Nanobody substitutions against a cold-shock domain protein

The binder covers a patch of strands, a short helix and neighbouring loops on a CSD domain-containing protein from unclassified Candidatus Omnitrophota. The patch mixes aromatic, polar and charged side chains.

Target sequence: MQVGTISKIFHDGEYGKITTRNGQEAHFHKGCLWNTEFEELKEGQGVEFEIQPSYKGHLAFQIRLYIEEIGI

Starting nanobody sequence: QVQLQESGGGLVQAGGSLRLSCAASERLDSRYVVGWFRQAPGREREFLAQIRWSDGSRYYAESVKDRTTISRDNAKNTVYLEMNNLNADDTGIYFCAANRRRSSNGSYGEDYWGQGTQVTVSS

Computed backbone of the complex, before any changes:
């Protein structure tokens, strides 16, 4: 599992991009989501995911919303 | 809370095929995603495939996609995993899992896991 942030959402195409914590970029499509729906995603959300290489770079899959506990 | 029961495991010859079933205790609605995972002894649990109930979209781990099929039967509340050309590395416990997206901000929800079914591949 890696962590990252949703950096772009392309609503018409039902796909998006994730920036990993180490600065790499991965892409995803609606089918790569596990515990959330594409229509509920927002840019800036934290996510956990797995990465595999793909024809167009890195594909994120098993994407889960990552809810960070807010420090007091 | 949905309960999941895997079946169809057992002893399989190398080069053979498996067909596993995952029966759900209640109707799977459009908020569900269901997946198959496996765990070999001494290894981490590994994702194999998933199917999203809302649109039937399927996704496979690259390592197995050429020989693996996930499918469903809505009337039976059942998800299937077929895998061909088995080898010894496919030996392990196979689990189905589900997640149901809540409509409120219950956000990520818990995964529901079956108890698993053993698949053993012999030479």
């Amino acid at each position: 599992m890696q962590v990252g942030t949703i950096s772009k959402i392309f609503h018409d195409g039902e796909y998006g991009k994730i920036t990993t914590r180490n600065g790499q970029e991965a892409h995803f499509h609606k089918g790569c989501l596990w515990n959330t729906e594409f229509e509920e995603l927002k840019e800036g959300q934290g996510v956990e995911f797995e990465i595999q290489p793909s024809y167009k770079g890195h594909l994120a899959f098993q994407i889960r919303l990552y809810i960070e506990e807010i420090g007091i | 809370q949905v309960q999941l029961q895997e079946s169809g495991g057992g002893l399989v010859q190398a080069g053979g095929s498996l067909r596993l079933s995952c029966a759900a205790s209640e109707r799977l609605d459009s908020r569900y995603v269901v997946g198959w995972f496996r765990q070999a002894p001494g290894r981490e649990r590994e994702f194999l495939a998933q199917i999203r109930w809302s649109d039937g979209s399927r996704y496979y781990a690259e390592s197995v996609k050429d020989r693996t099929t996930i499918s469903r039967d809505n009337a039976k509340n059942t998800v299937y995993l077929e895998m061909n050309n088995l080898n010894a590395d496919d030996t392990g416990i196979y689990f189905c899992a589900a997640n149901r997206r809540r409509s409120s901000n219950g956000s990520y929800g818990e995964d529901y896991w079956g108890q698993g079914t053993q698949v053993t591949v012999s030479s």

Nothing here is measured in a lab: all structures and effects on binding are computed predictions. Numbering runs sequentially along each chain rather than by an antibody scheme, and every substitution is in the binder. Each candidate is built on, and compared with, the running best, initially the starting nanobody.

1. In CDR3, Y108 rests against target N35 and I67, and S107 grazes N35. R58 in CDR2 has no lasting contact. Do R58T, S107R and Y108F leave predicted binding unchanged? Yes, essentially, so the starting design stays. F108 keeps the tyrosine's partners and adds target L65, R107 only brushes target E68 and E69, and T58 stays clear. The tyrosine hydroxyl seems dispensable.

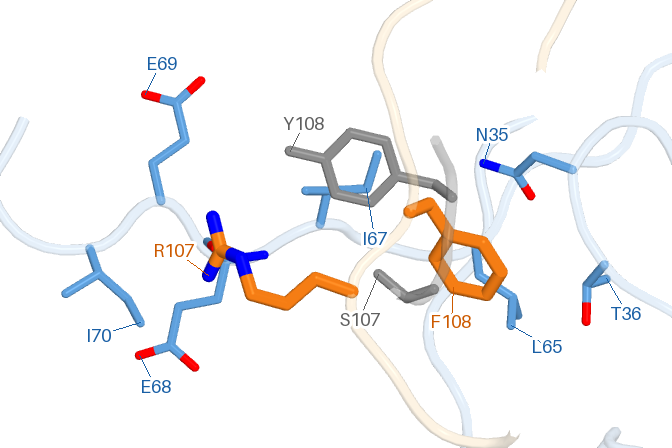
Y108F and S107R near target N35, L65, I67, E68 and E69, with old side chains gray, new ones orange and target residues blue. The close-ups each come from a single predicted structure, whose polar contacts are dashed; the text follows the consensus of the predictions, so the two can differ.

2. D111 in CDR3 lies against target W34, hydrogen-bonds to it and forms a salt bridge with target R64. In CDR1, S30 grazes target E37 and R31 has no steady partner. Do S30L, R31K and D111Y reduce the binder's predicted hold? Yes, greatly, and the candidate is dropped. No reliable complex emerges. D111Y is the likeliest cause, since tyrosine is bulkier and lacks the charge that pairs with arginine.

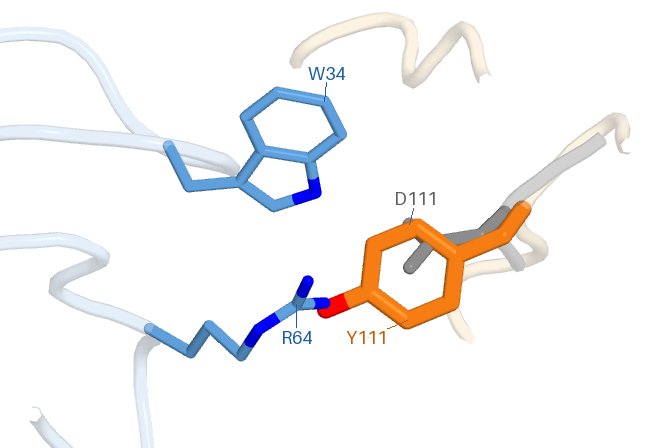
D111Y beside target W34 and R64, with the variant laid onto the earlier design's pose.

3. Within CDR3, N99 contacts target W34 and N35, Y108 contacts N35 and I67, and D111 links W34 and R64. Would N99R, Y108G and D111Y be a gain or a loss for binding? A large predicted loss, so none is kept. The binder's placement is uncertain. D111Y is again suspect, though crowding by arginine or the missing ring could contribute.

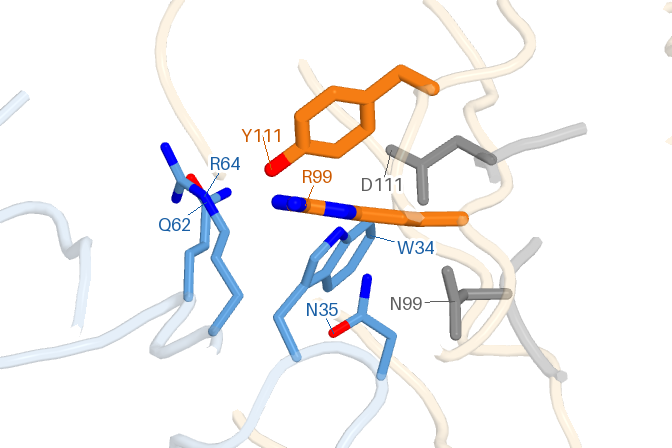
N99R and D111Y with target W34, N35, Q62 and R64.

4. G35 in CDR1 lightly touches target W34, S57 in CDR2 grazes target G31, and Y108 meets target N35 and I67. Do G35W, S57I and Y108T leave binding unchanged? No, predicted binding falls sharply, and the starting design remains. The model finds no convincing arrangement. Plausibly, a tryptophan in place of glycine fills space that the target's own tryptophan needs.

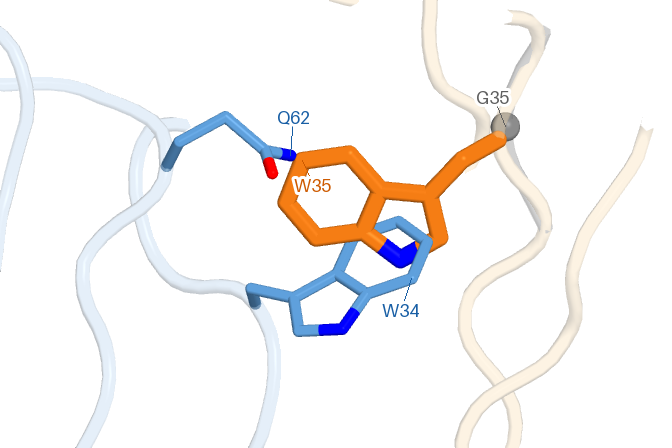
G35W near target W34 and Q62, with the variant laid onto the earlier design's pose.

5. Y59 in CDR2 covers target C32, L59 and F61 and hydrogen-bonds to Q52. N99 contacts target W34 and N35, while R101 in CDR3 lies along target T36 and E37 and pairs with E40. Do Y59R, N99Q and R101N weaken the hold? Yes, the predicted hold is far weaker, and they are discarded. No dependable complex forms. Putting a charge on a largely nonpolar patch and removing a salt bridge could both be costly.

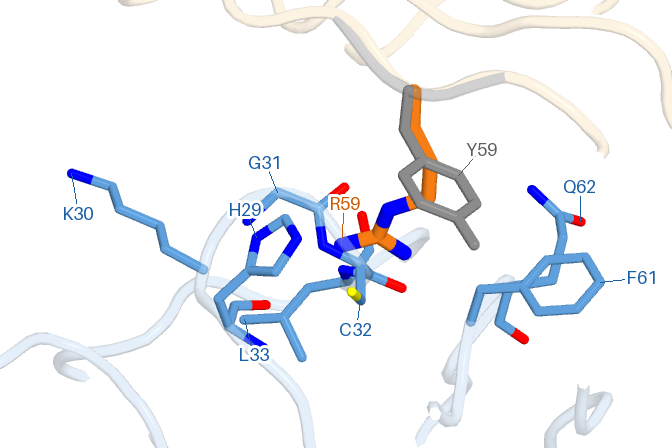
Y59R near target H29, G31, C32 and F61, with the variant laid onto the earlier design's pose.

6. V33 in CDR1 sits against target W34, whereas S54 in CDR2 and G109 in CDR3 have no steady contacts. Would V33I, S54R and G109P be a gain or a loss? A predicted gain, making this the running best. I33 stays on the tryptophan, R54 forms salt bridges with target E37 and E39, and P109 has no lasting partner, while N99 loses target N35. A fuller nonpolar fit, complementary charge and a stiffer loop may each help.

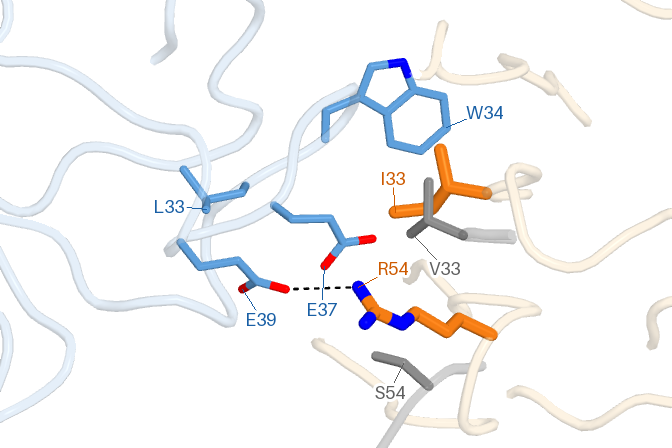
V33I and S54R with target L33, W34, E37 and E39.

7. In the running best, R52 in CDR2 forms a salt bridge with target E37, Y108 rests on target L65 and I67, and S30 has no steady partner. Do S30D, R52P and Y108P leave binding unchanged? No, predicted binding goes up, and all three carry forward. Neither proline makes steady contact, and D30 only grazes E37. Elsewhere, binder D55 pairs with target K30, Y59 meets target L59 and A97 meets target W34, against which D111 no longer lies. The prolines may shape the loops so that other residues fit better.

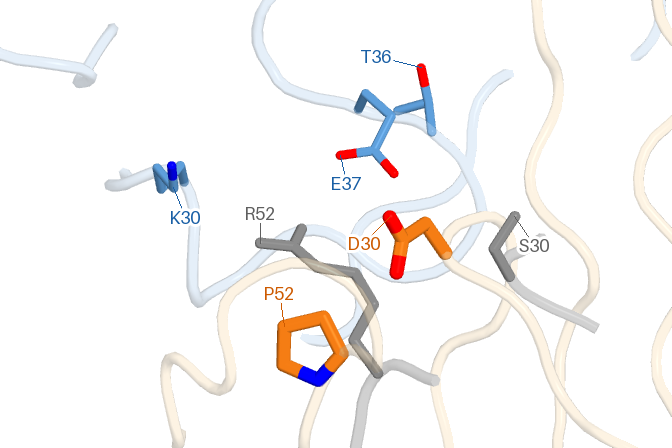
R52P and S30D near target K30, T36 and E37.

8. G35 grazes target W34, and N99 contacts W34 and N35. R101 now hydrogen-bonds to the target backbone at L33, W34 and T36 and pairs with E37. Do G35V, N99I and R101L loosen the predicted hold? Yes, severely, so the running best stands. The model cannot place the binder with confidence. Nonpolar side chains cannot replace those polar bonds, and valine may crowd the tryptophan.

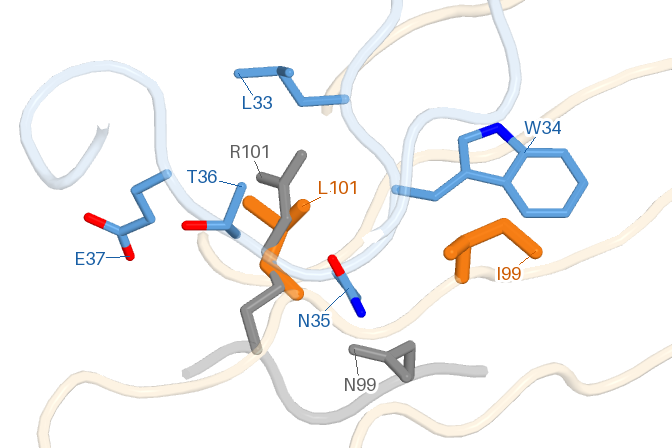
R101L and N99I along target L33, W34, N35, T36 and E37.

9. D55 in CDR2 forms a salt bridge with target K30. Y59 covers target H29, G31, C32, L59 and F61 and hydrogen-bonds to Q52. Would D55E and Y59F be a gain or a loss? A predicted gain, and this becomes the running best. F59 covers the same patch without the hydrogen bond, E55 only brushes K30, and R101 loses its backbone bonds to target L33 and W34. These contacts do not explain the improvement, though a less polar ring may suit the patch.

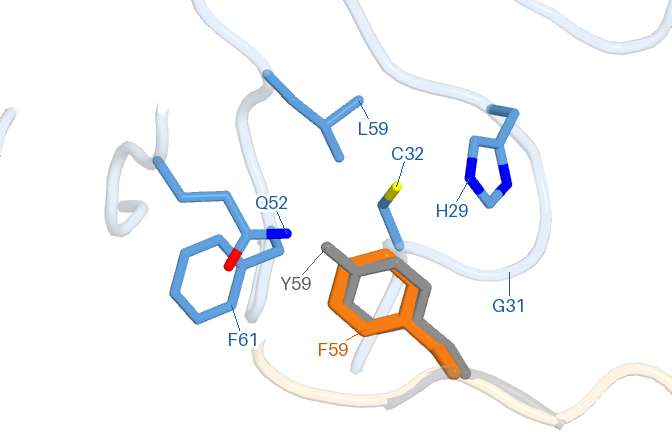
Y59F among target H29, G31, C32, Q52, L59 and F61.

10. D30 grazes target E37, and A97 in CDR3 touches target W34. Do D30S and A97I leave predicted binding unchanged? Yes, about unchanged, so neither is adopted. Both new residues keep the old contacts. Position 97 apparently has room for a larger nonpolar group, and the charge at 30 seems unimportant.

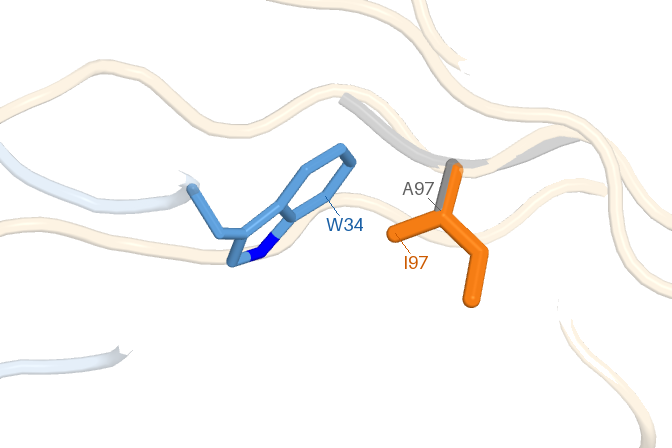
A97I beside target W34.

11. N99 contacts target W34 and N35, while R101 runs along target W34 to T36 and pairs with E37. Do N99S and R101W reduce the hold? Yes, the predicted hold weakens, and the candidate is set aside. S99 reaches only W34, and W101 lies on N35, T36 and E37 without a salt bridge. Binder F37 loses target W34 as D111 settles against it. Aromatic bulk seems a poor replacement for charge here, although the shorter serine may also matter.

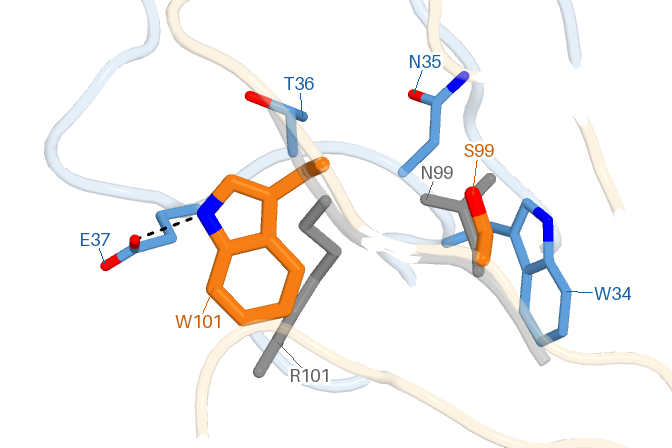
R101W and N99S with target W34, N35, T36 and E37.

12. I33 rests on target W34, A98 in CDR3 grazes it, and P109 now sits against target N35 and I67. Would I33L, A98R and P109R be a gain or a loss? A large predicted loss, leaving the running best in place. L33 and R98 keep similar contacts, but R109 only skims target E48 and L65 to I67. N99 gains a backbone bond to target W34, yet it and R101 slip off N35, and A97 leaves W34. Losing the proline may unsettle CDR3.

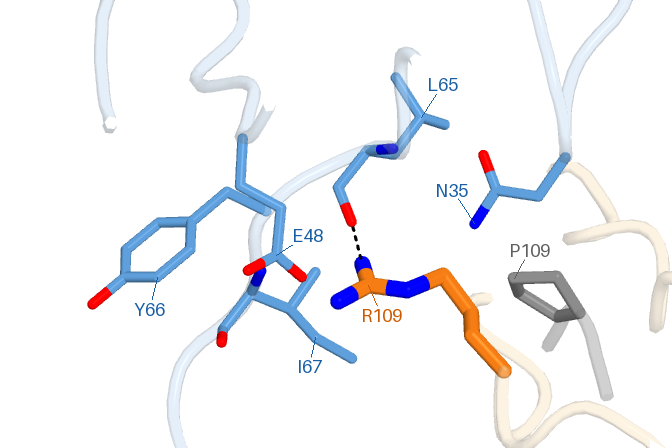
P109R near target N35, E48, L65, Y66 and I67.

13. V34 in CDR1 grazes target W34, and F59 covers target H29, G31, C32, L59 and F61. R102 in CDR3 bonds backbone to backbone with target N35, pairs with E40 and touches L65. Do V34A, F59L and R102K leave predicted binding unchanged? Yes, roughly, and they are not kept. A34 still grazes W34. K102 preserves both polar links, trading L65 for T36 and I70, so either positive side chain seems to serve. The binder's L59 touches only target C32 and F61, but a new backbone bond from binder Y60 to target Q52 may compensate.

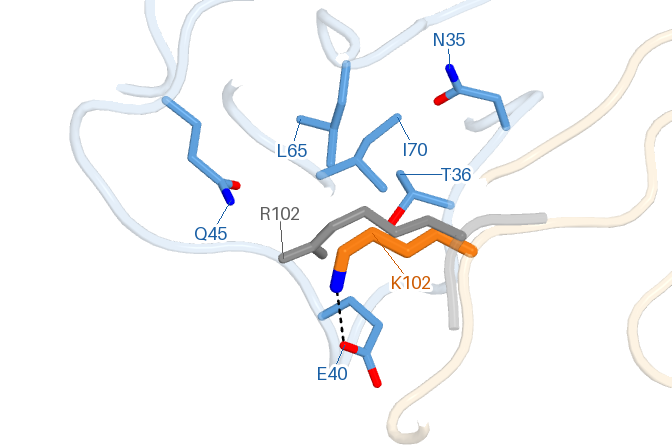
R102K with target N35, T36, E40, Q45, L65 and I70.

14. D30 brushes target E37, and F59 spans the patch around target C32 and F61. Do D30E and F59V weaken the predicted hold? No, it is about the same, and the running best stays. E30 remains peripheral. V59 keeps C32 and F61, and binder Y60 again bonds to target Q52, while binder Q50 shifts a backbone bond from target L33 to C32. A smaller nonpolar side chain appears sufficient at 59.

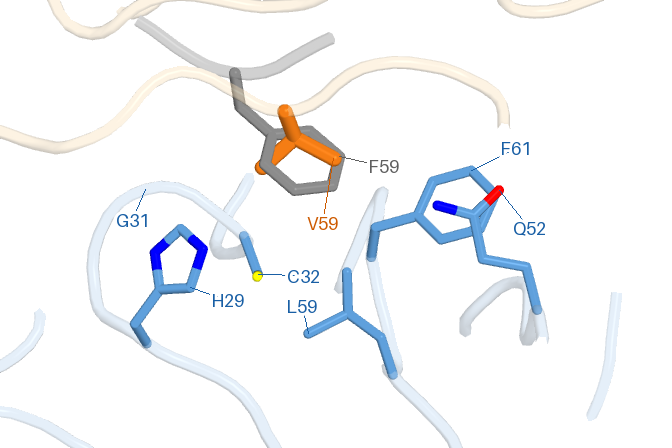
F59V among target H29, G31, C32, Q52, L59 and F61.

15. I33 contacts target W34, F59 covers the patch around target C32, and P109 meets target N35 and I67. Would I33V, F59Y and P109G, all starting residues, be a gain or a loss? A large predicted loss, so they are not adopted. V33 keeps W34, and Y59 regains the bond to target Q52 but loses G31. G109 scarcely reaches I67, which P108 now contacts. Flexible glycine may fail to hold the loop as proline does.

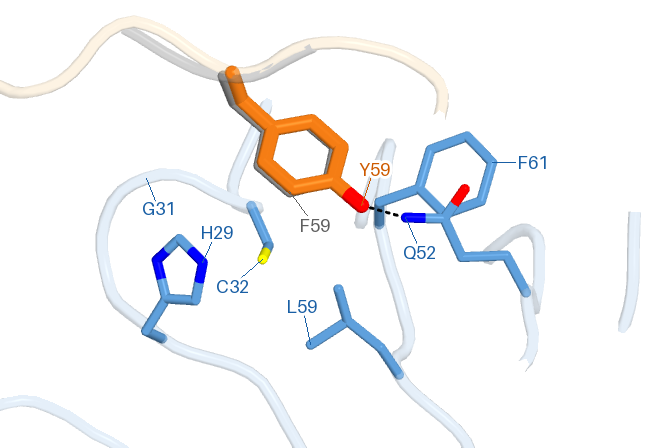
F59Y with target H29, G31, C32, Q52, L59 and F61.

16. F59 lies around target C32 and F61, S104 in CDR3 grazes target E40, and D111 bonds to target W34 and R64. Do F59V, S104I and D111T leave binding unchanged? No, predicted binding drops steeply, and the candidate is discarded. V59 keeps C32 and F61, I104 still just brushes E40, and T111 loses both the hydrogen bond and the salt bridge. Since candidate 14 tolerates F59V, the missing aspartate is the likeliest cause.

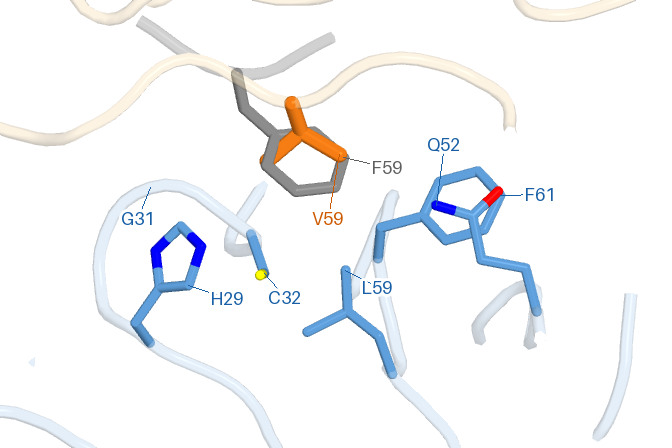
F59V near target H29, G31, C32, Q52, L59 and F61.

17. I33 rests on target W34, E55 brushes target K30, and F59 covers target H29, G31, C32, L59 and F61. Do I33V, E55D and F59Y reduce the predicted hold? Yes, plainly, so the running best stands. V33 keeps W34, D55 restores the K30 salt bridge, and Y59 loses target L59, while R101 regains backbone bonds to target L33 and W34. Poorer nonpolar fit may outweigh the added polar bonds. The loss is milder than in candidate 15, which shares I33V and F59Y, hinting that P109 matters.

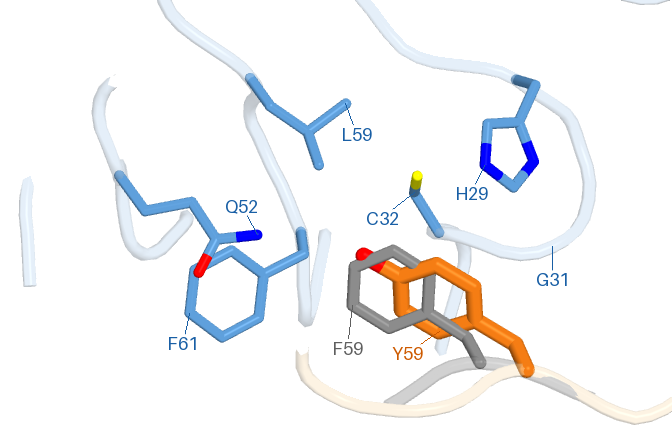
F59Y beside target H29, G31, C32, Q52, L59 and F61.

The best design overall is candidate 9, carrying S30D, V33I, R52P, S54R, D55E, Y59F, Y108P and G109P. It is predicted to bind far better than the start, with a confidently modelled interface.

Final sequence: QVQLQESGGGLVQAGGSLRLSCAASERLDDRYIVGWFRQAPGREREFLAQIPWREGSRFYAESVKDRTTISRDNAKNTVYLEMNNLNADDTGIYFCAANRRRSSNGSPPEDYWGQGTQVTVSS

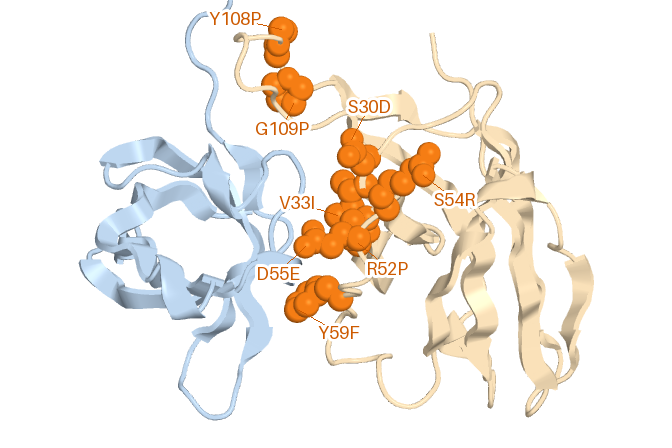
The whole final complex, with the target pale blue, the binder pale orange and side chains that differ from the start as orange spheres.

The predictions favor a binder that surrounds target W34 with I33, F37, Q50, A97 and N99, plus an aspartate at 111 that bonds to both W34 and target R64. Binder F37, F47 and Q50 also engage target Q62, though none of them is varied here. Position 59 suits a nonpolar side chain against target C32 and F61, with phenylalanine, leucine and valine faring similarly. The target's E37 and E40 call for positive partners: arginine at 101, and arginine or lysine at 102. Proline is favored at 109, against target N35 and I67, and fits at 52 and 108.

The predictions argue against replacing D111 or P109, removing the charge at 101, or enlarging binder G35, and every candidate that replaces N99 also loses ground. Because substitutions come in groups, each of these single-position preferences remains an inference.